Student: How does a binder grip a surface where acidic side chains, which need polar partners, sit beside greasy ones? The target is a glyoxalase/fosfomycin resistance/dioxygenase domain-containing protein from Spartinivicinus, and the binder is a nanobody.

The target sequence is MPKIFIFIPVDDAEIAKVFFVETLGFKQERDFFVPKCVESDEIGIRLQMDREIREKNRSQRRIAIFTYFLEKKFLSYCKKIRDQGVKFTLMCSHPGGYAACILDPFGNEIQIESESFDDKDLSIDPNDWPIYKRY

The starting nanobody is QVQLVEYGGGSVQAGGYLRLSCVASGSDLNIIWNGWYRQAPGKERELVASILRNGSTNYADSVKGRFTISRDNAKNTVYLQMNSLKPEDTAVYYCAALVNFPSATLYWGQGTQVTVSS

Tutor: It has to suit both chemistries on a largely helical site. All structures and binding changes here are computed predictions, unconfirmed by measurement. Numbering is sequential along each chain, and each variant is compared with the reference, the best design so far.

Student: What does W33->Y do in the nanobody's CDR1?

Tutor: It is predicted to be strongly deleterious. W33 lies against target V18 and E22 and hydrogen-bonds to E22, serving both chemistries at once. With tyrosine, no reliable binding arrangement emerges, perhaps because the smaller ring fits this design less well.

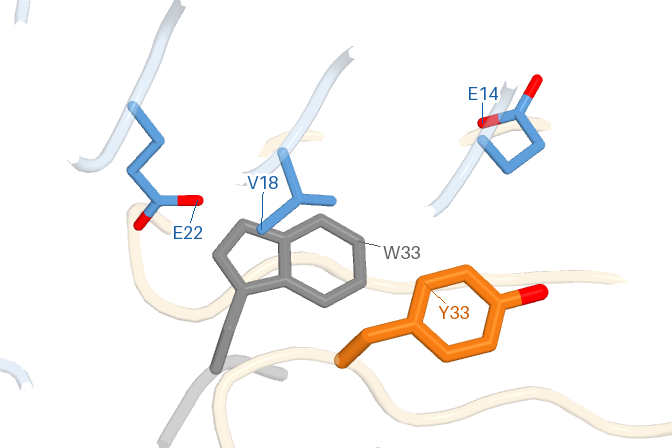
W33->Y near target E14, V18 and E22, with the old side chain gray, the new one orange and target residues blue. Throughout, dashed lines are the polar contacts of just the one model drawn; the text counts only contacts that most of the models share.

Student: And L52->K, in CDR2?

Tutor: That swap is also predicted to be strongly deleterious. L52 rests against target E22 and Q84. Lysine might seem a natural partner for the glutamate, but the variant cannot be placed with confidence.

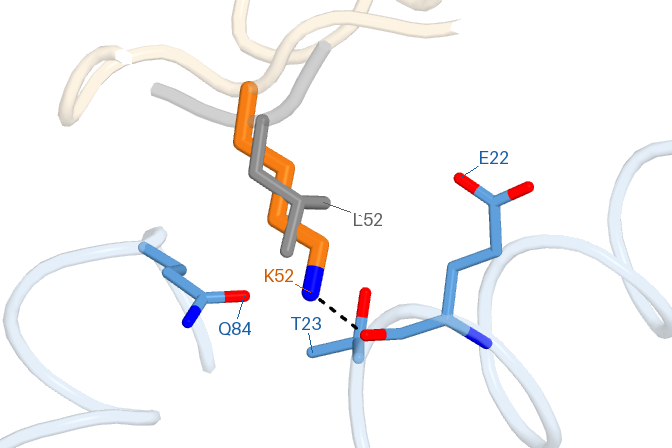
L52->K near target E22, T23 and Q84.

Student: What about F101->M with L106->V, in CDR3?

Tutor: The pair is predicted to be severely deleterious. F101 touches target P105, while L106 covers target E14 and I15. The variant has no dependable pose. Lost nonpolar surface may be why, but neither swap can be singled out.

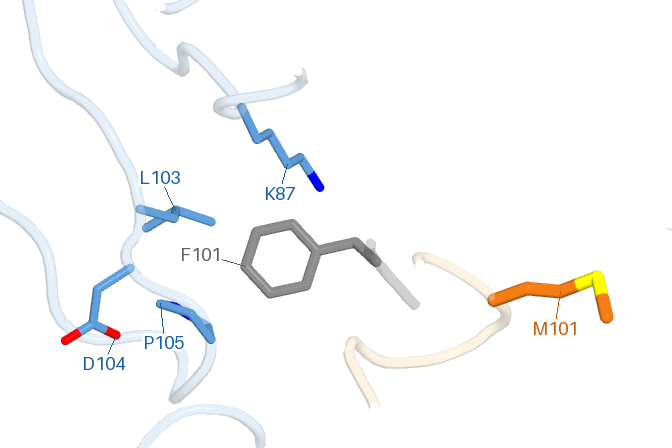
F101->M laid onto the reference pose, near target K87 and P105.

Student: How do S103->G and A104->V fare in the same loop?

Tutor: They are predicted to be strongly deleterious. S103 only grazes target R54, whereas A104 bonds to it through the backbone and sits against target P105. No convincing complex forms; glycine may loosen the loop, or valine may crowd it.

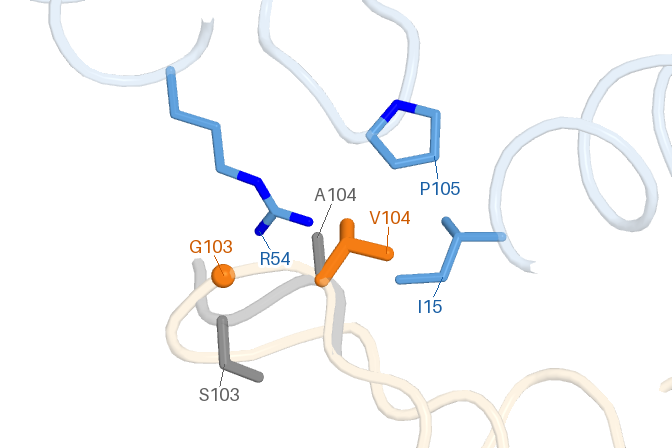
S103->G and A104->V laid onto the reference pose, near target I15, R54 and P105.

Student: What happens with W33->L?

Tutor: Leucine is predicted to be highly deleterious, and its placement is uncertain. It keeps the greasy character suited to target V18, but offers neither a flat ring nor a hydrogen-bond donor for E22.

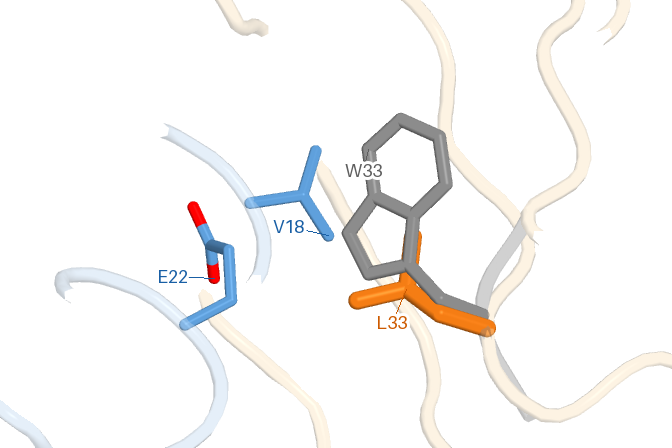
W33->L near target V18 and E22.

Student: Suppose L52->K comes with T105->I in CDR3?

Tutor: This is predicted to be deleterious, though less so than L52->K alone. K52 touches target E22 and Q84 and bonds to the E22 backbone, but Q84 loses its backbone bond from binder I32 and its packing with binder R53. Residue 105 merely brushes target I15 either way, so its contacts don't explain the milder loss.

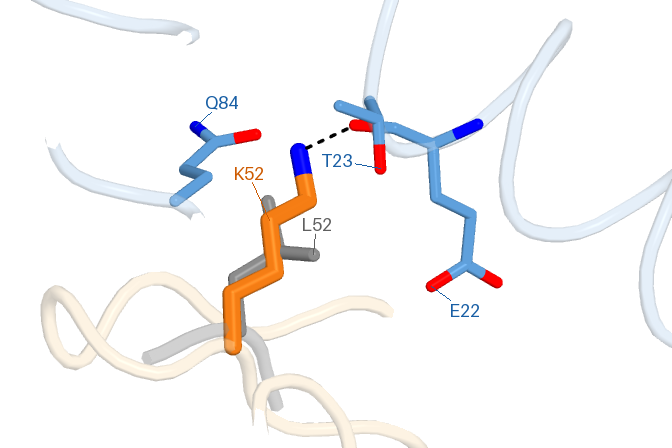
L52->K beside target E22, T23 and Q84.

Student: And L52->A with F101->P?

Tutor: The combination is predicted to be deleterious. Alanine keeps target Q84 but no longer reaches E22, and proline makes no lasting contact where phenylalanine meets target P105. Binder N54 gains packing against Q84, while I32 loses its bond there.

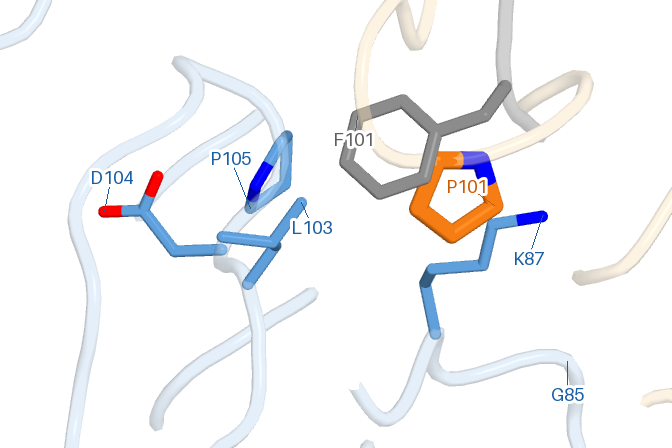
F101->P near target G85, K87 and P105.

Student: What does L106->M do?

Tutor: It is predicted to be beneficial, and this variant becomes the reference. Methionine covers target E14 and I15 just as leucine does, but its longer, flexible chain may fit them better. Elsewhere, binder S103 gains a hydrogen bond to target R54, and binder R53 stops packing against Q84.

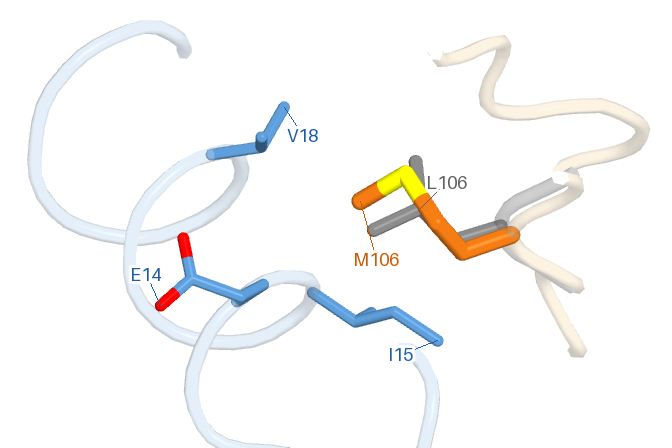
L106->M near target E14, I15 and V18.

Student: How about W33->V?

Tutor: Valine is predicted to be strongly deleterious. The nanobody shifts to a different pose, with residue 33 against target P95 instead of V18 and E22. A short, branched side chain probably cannot anchor the original arrangement.

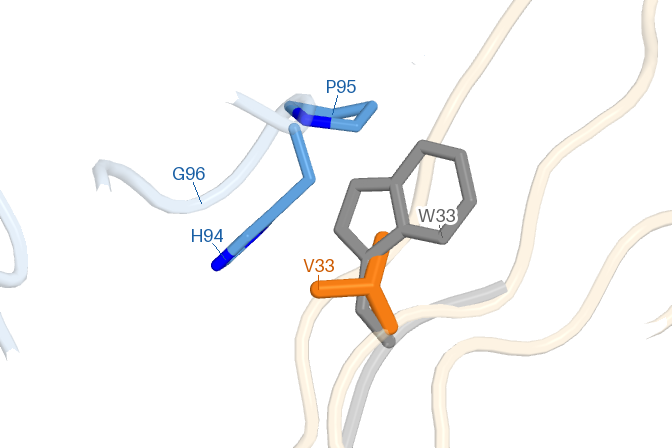
W33->V with the old binder laid onto the new pose, near target H94, P95 and G96.

Student: And N58->D, in CDR2?

Tutor: The effect is predicted to be severely deleterious. N58 only skims target E22, but aspartate puts a negative charge beside that carboxylate. Since the shape hardly changes, repulsion is the likely cause.

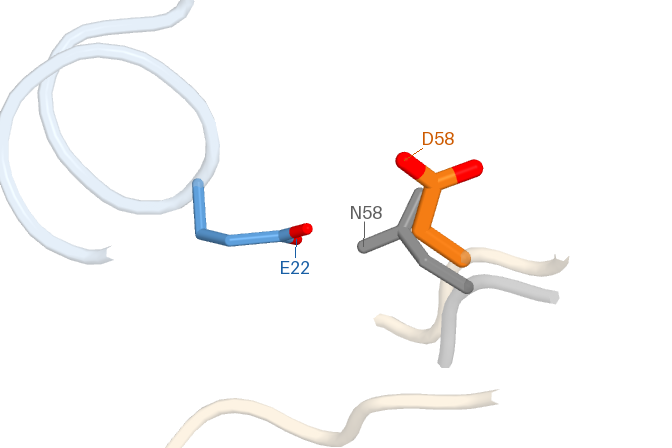
N58->D near target E22.

Student: What comes of I32->P with W33->F, both in CDR1?

Tutor: Together they are predicted to be strongly deleterious. Phenylalanine still meets target V18 and E22 but loses the hydrogen bond, and binder F101 loses its contact with target V86. P32 makes a backbone bond to target Q84, which I32 only grazes in this reference, and binder R53 gains contacts there too. Those gains apparently fall short, though the blame cannot be divided between the swaps.

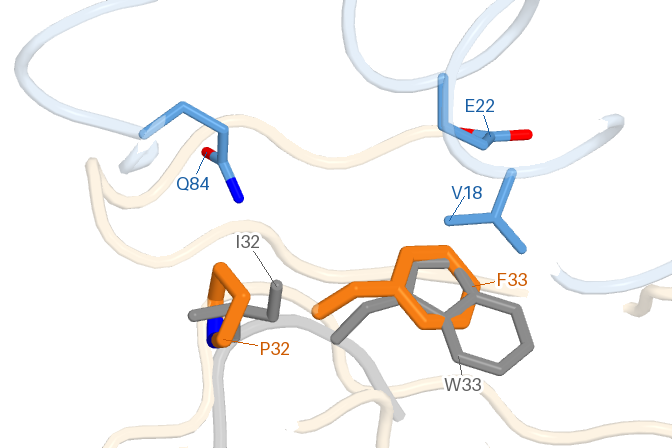
I32->P and W33->F near target V18, E22 and Q84.

Student: What about M106->E?

Tutor: Glutamate is predicted to be highly deleterious, leaving no trustworthy pose. Methionine lies on target E14 and I15, so an acid here would plausibly repel the first and make a poor cover for the second.

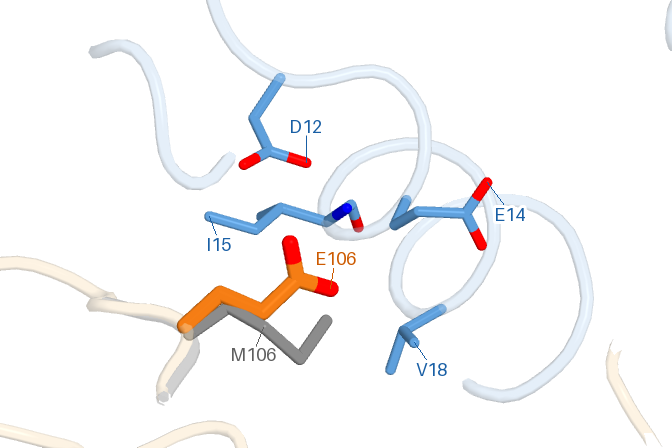
M106->E laid onto the reference pose, near target D12, E14, I15 and V18.

Student: And S103->V?

Tutor: That is predicted to be deleterious. Serine's hydrogen bond to target R54 gives way to simple packing, and binder F101 loses target V86. Arginine's polar end probably prefers a hydroxyl to methyl groups.

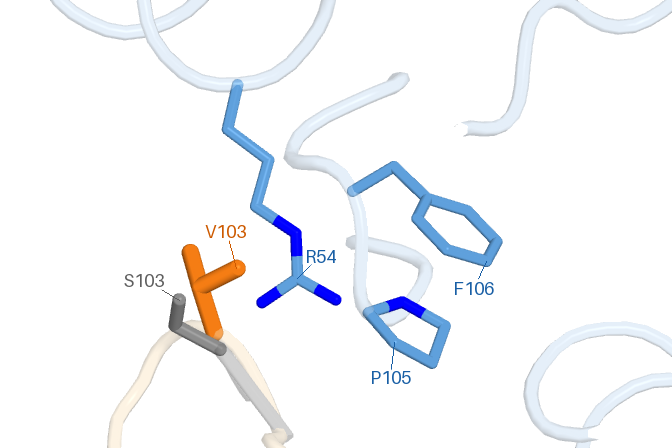
S103->V near target R54, P105 and F106.

Student: How does W33->Y fare with P102->E in CDR3?

Tutor: The pair is predicted to be beneficial, and both swaps join M106 in the reference. Y33 keeps the packing against target V18 and E22 without tryptophan's hydrogen bond, while binder N58 now touches and bonds to E22. Binder F101 gains target V18, and S103 loses a hydrogen bond to R54. Whereas P102 rests on target K87, E102 only brushes G85 and K87, so no salt bridge is evident. Tyrosine alone fares badly in the starting design, which suggests that its effect depends on E102, M106 or both.

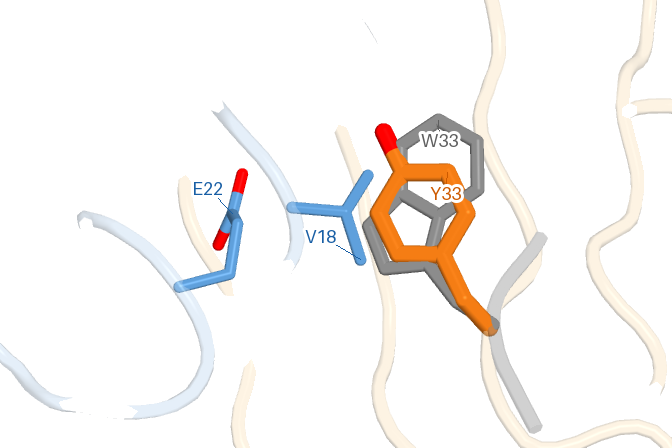
W33->Y near target V18 and E22.

Student: What does M106->V do?

Tutor: It is predicted to be strongly deleterious. Valine holds target I15 but loses E14, and binder A104 comes away from target P105. The position seems to need more reach than valine has.

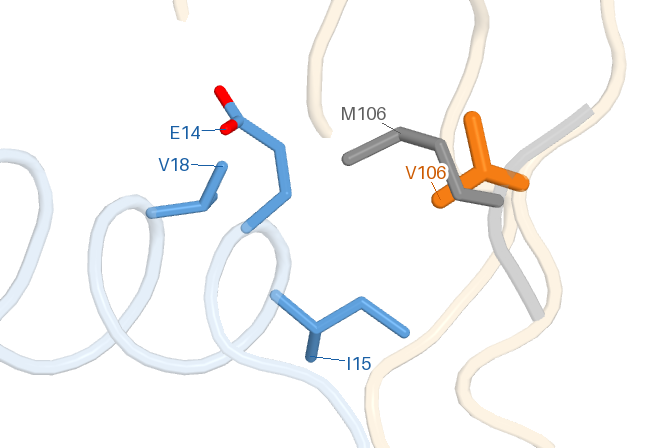
M106->V near target E14, I15 and V18.

Student: And L52->S?

Tutor: Serine is predicted to be severely deleterious. Leucine's contacts with target E22 and Q84 vanish, as do the backbone bonds from binder I32 and R53 to Q84 and the packing of binder N58 against E22. Leucine's bulk may therefore hold its neighbours in place.

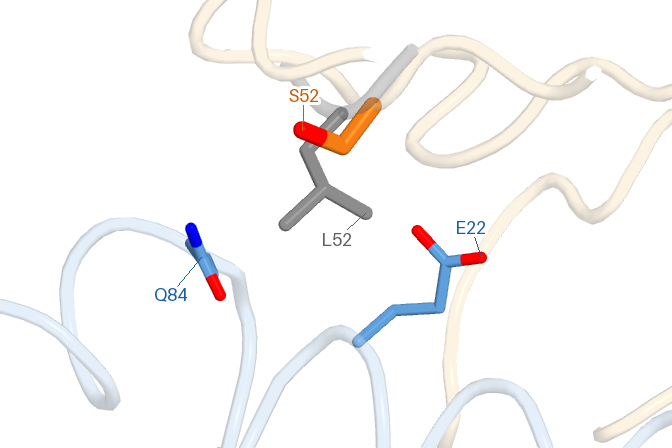
L52->S near target E22 and Q84.

Student: What about N58->H with F101->E?

Tutor: This variant is predicted to be highly deleterious and has no reliable placement. In the reference, N58 bonds to target E22, and F101 nestles among target V18, F19, T23, G85, V86 and P105. Putting a charge in that largely nonpolar pocket is probably costly, though histidine may contribute too.

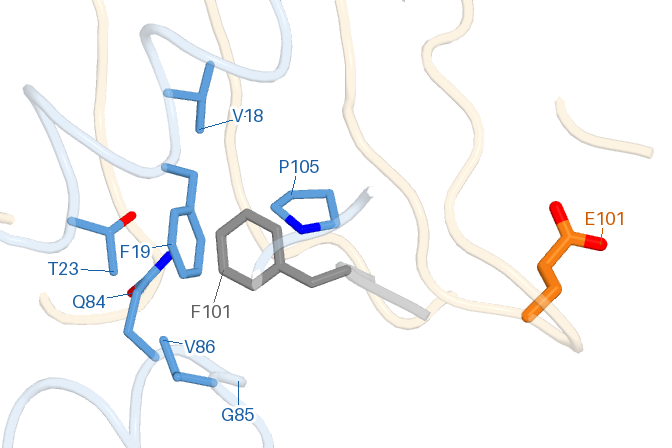
F101->E laid onto the reference pose, near target V18, F19, T23, V86 and P105.

Student: And Y33->H with L52->N?

Tutor: These swaps are predicted to be deleterious. Histidine keeps target V18 but loses E22. Asparagine keeps target Q84 and trades packing against E22 for a bond to its backbone. Binder N58 also loses its E22 contacts, and framework Y37 its bond to target E14, so the new bond seems poor compensation.

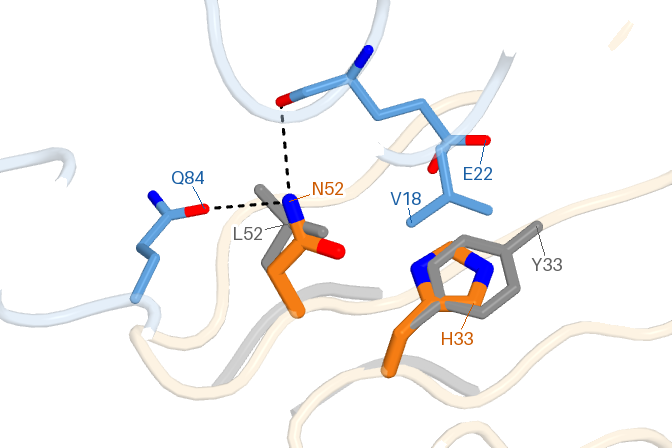
Y33->H and L52->N near target V18, E22 and Q84.

Student: Which design comes out best overall?

Tutor: The one carrying W33->Y, P102->E and L106->M. Together they are predicted to be beneficial relative to the start, and the interface is modelled with confidence.

Its sequence is QVQLVEYGGGSVQAGGYLRLSCVASGSDLNIIYNGWYRQAPGKERELVASILRNGSTNYADSVKGRFTISRDNAKNTVYLQMNSLKPEDTAVYYCAALVNFESATMYWGQGTQVTVSS

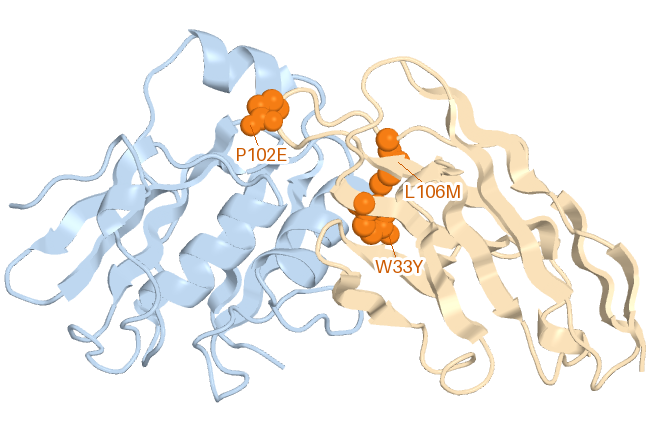
The final complex, with the target pale blue, the binder pale orange and side chains that differ from the start as orange spheres.

Student: So what does this target want from a binder?

Tutor: The predictions favor nonpolar packing surrounded by hydrogen bonds. The packing comes from binder F101 in the pocket around target V18, F19 and P105, L52 against E22 and Q84, and a long, uncharged M106 over E14 and I15. Binder position 33 does best with a large aromatic carrying a polar group: tryptophan, or tyrosine alongside E102 and M106.

Around these, the favored design offers neutral donors to the target's acids, Y37 to E14 and both S50 and N58 to E22, while its loop backbones bond to target Q84 and R54. The predictions argue against acids at binder positions 58 and 106, and probably 101, against aliphatic residues at 33, against small or polar replacements at 52, and against valine at 103 or 106.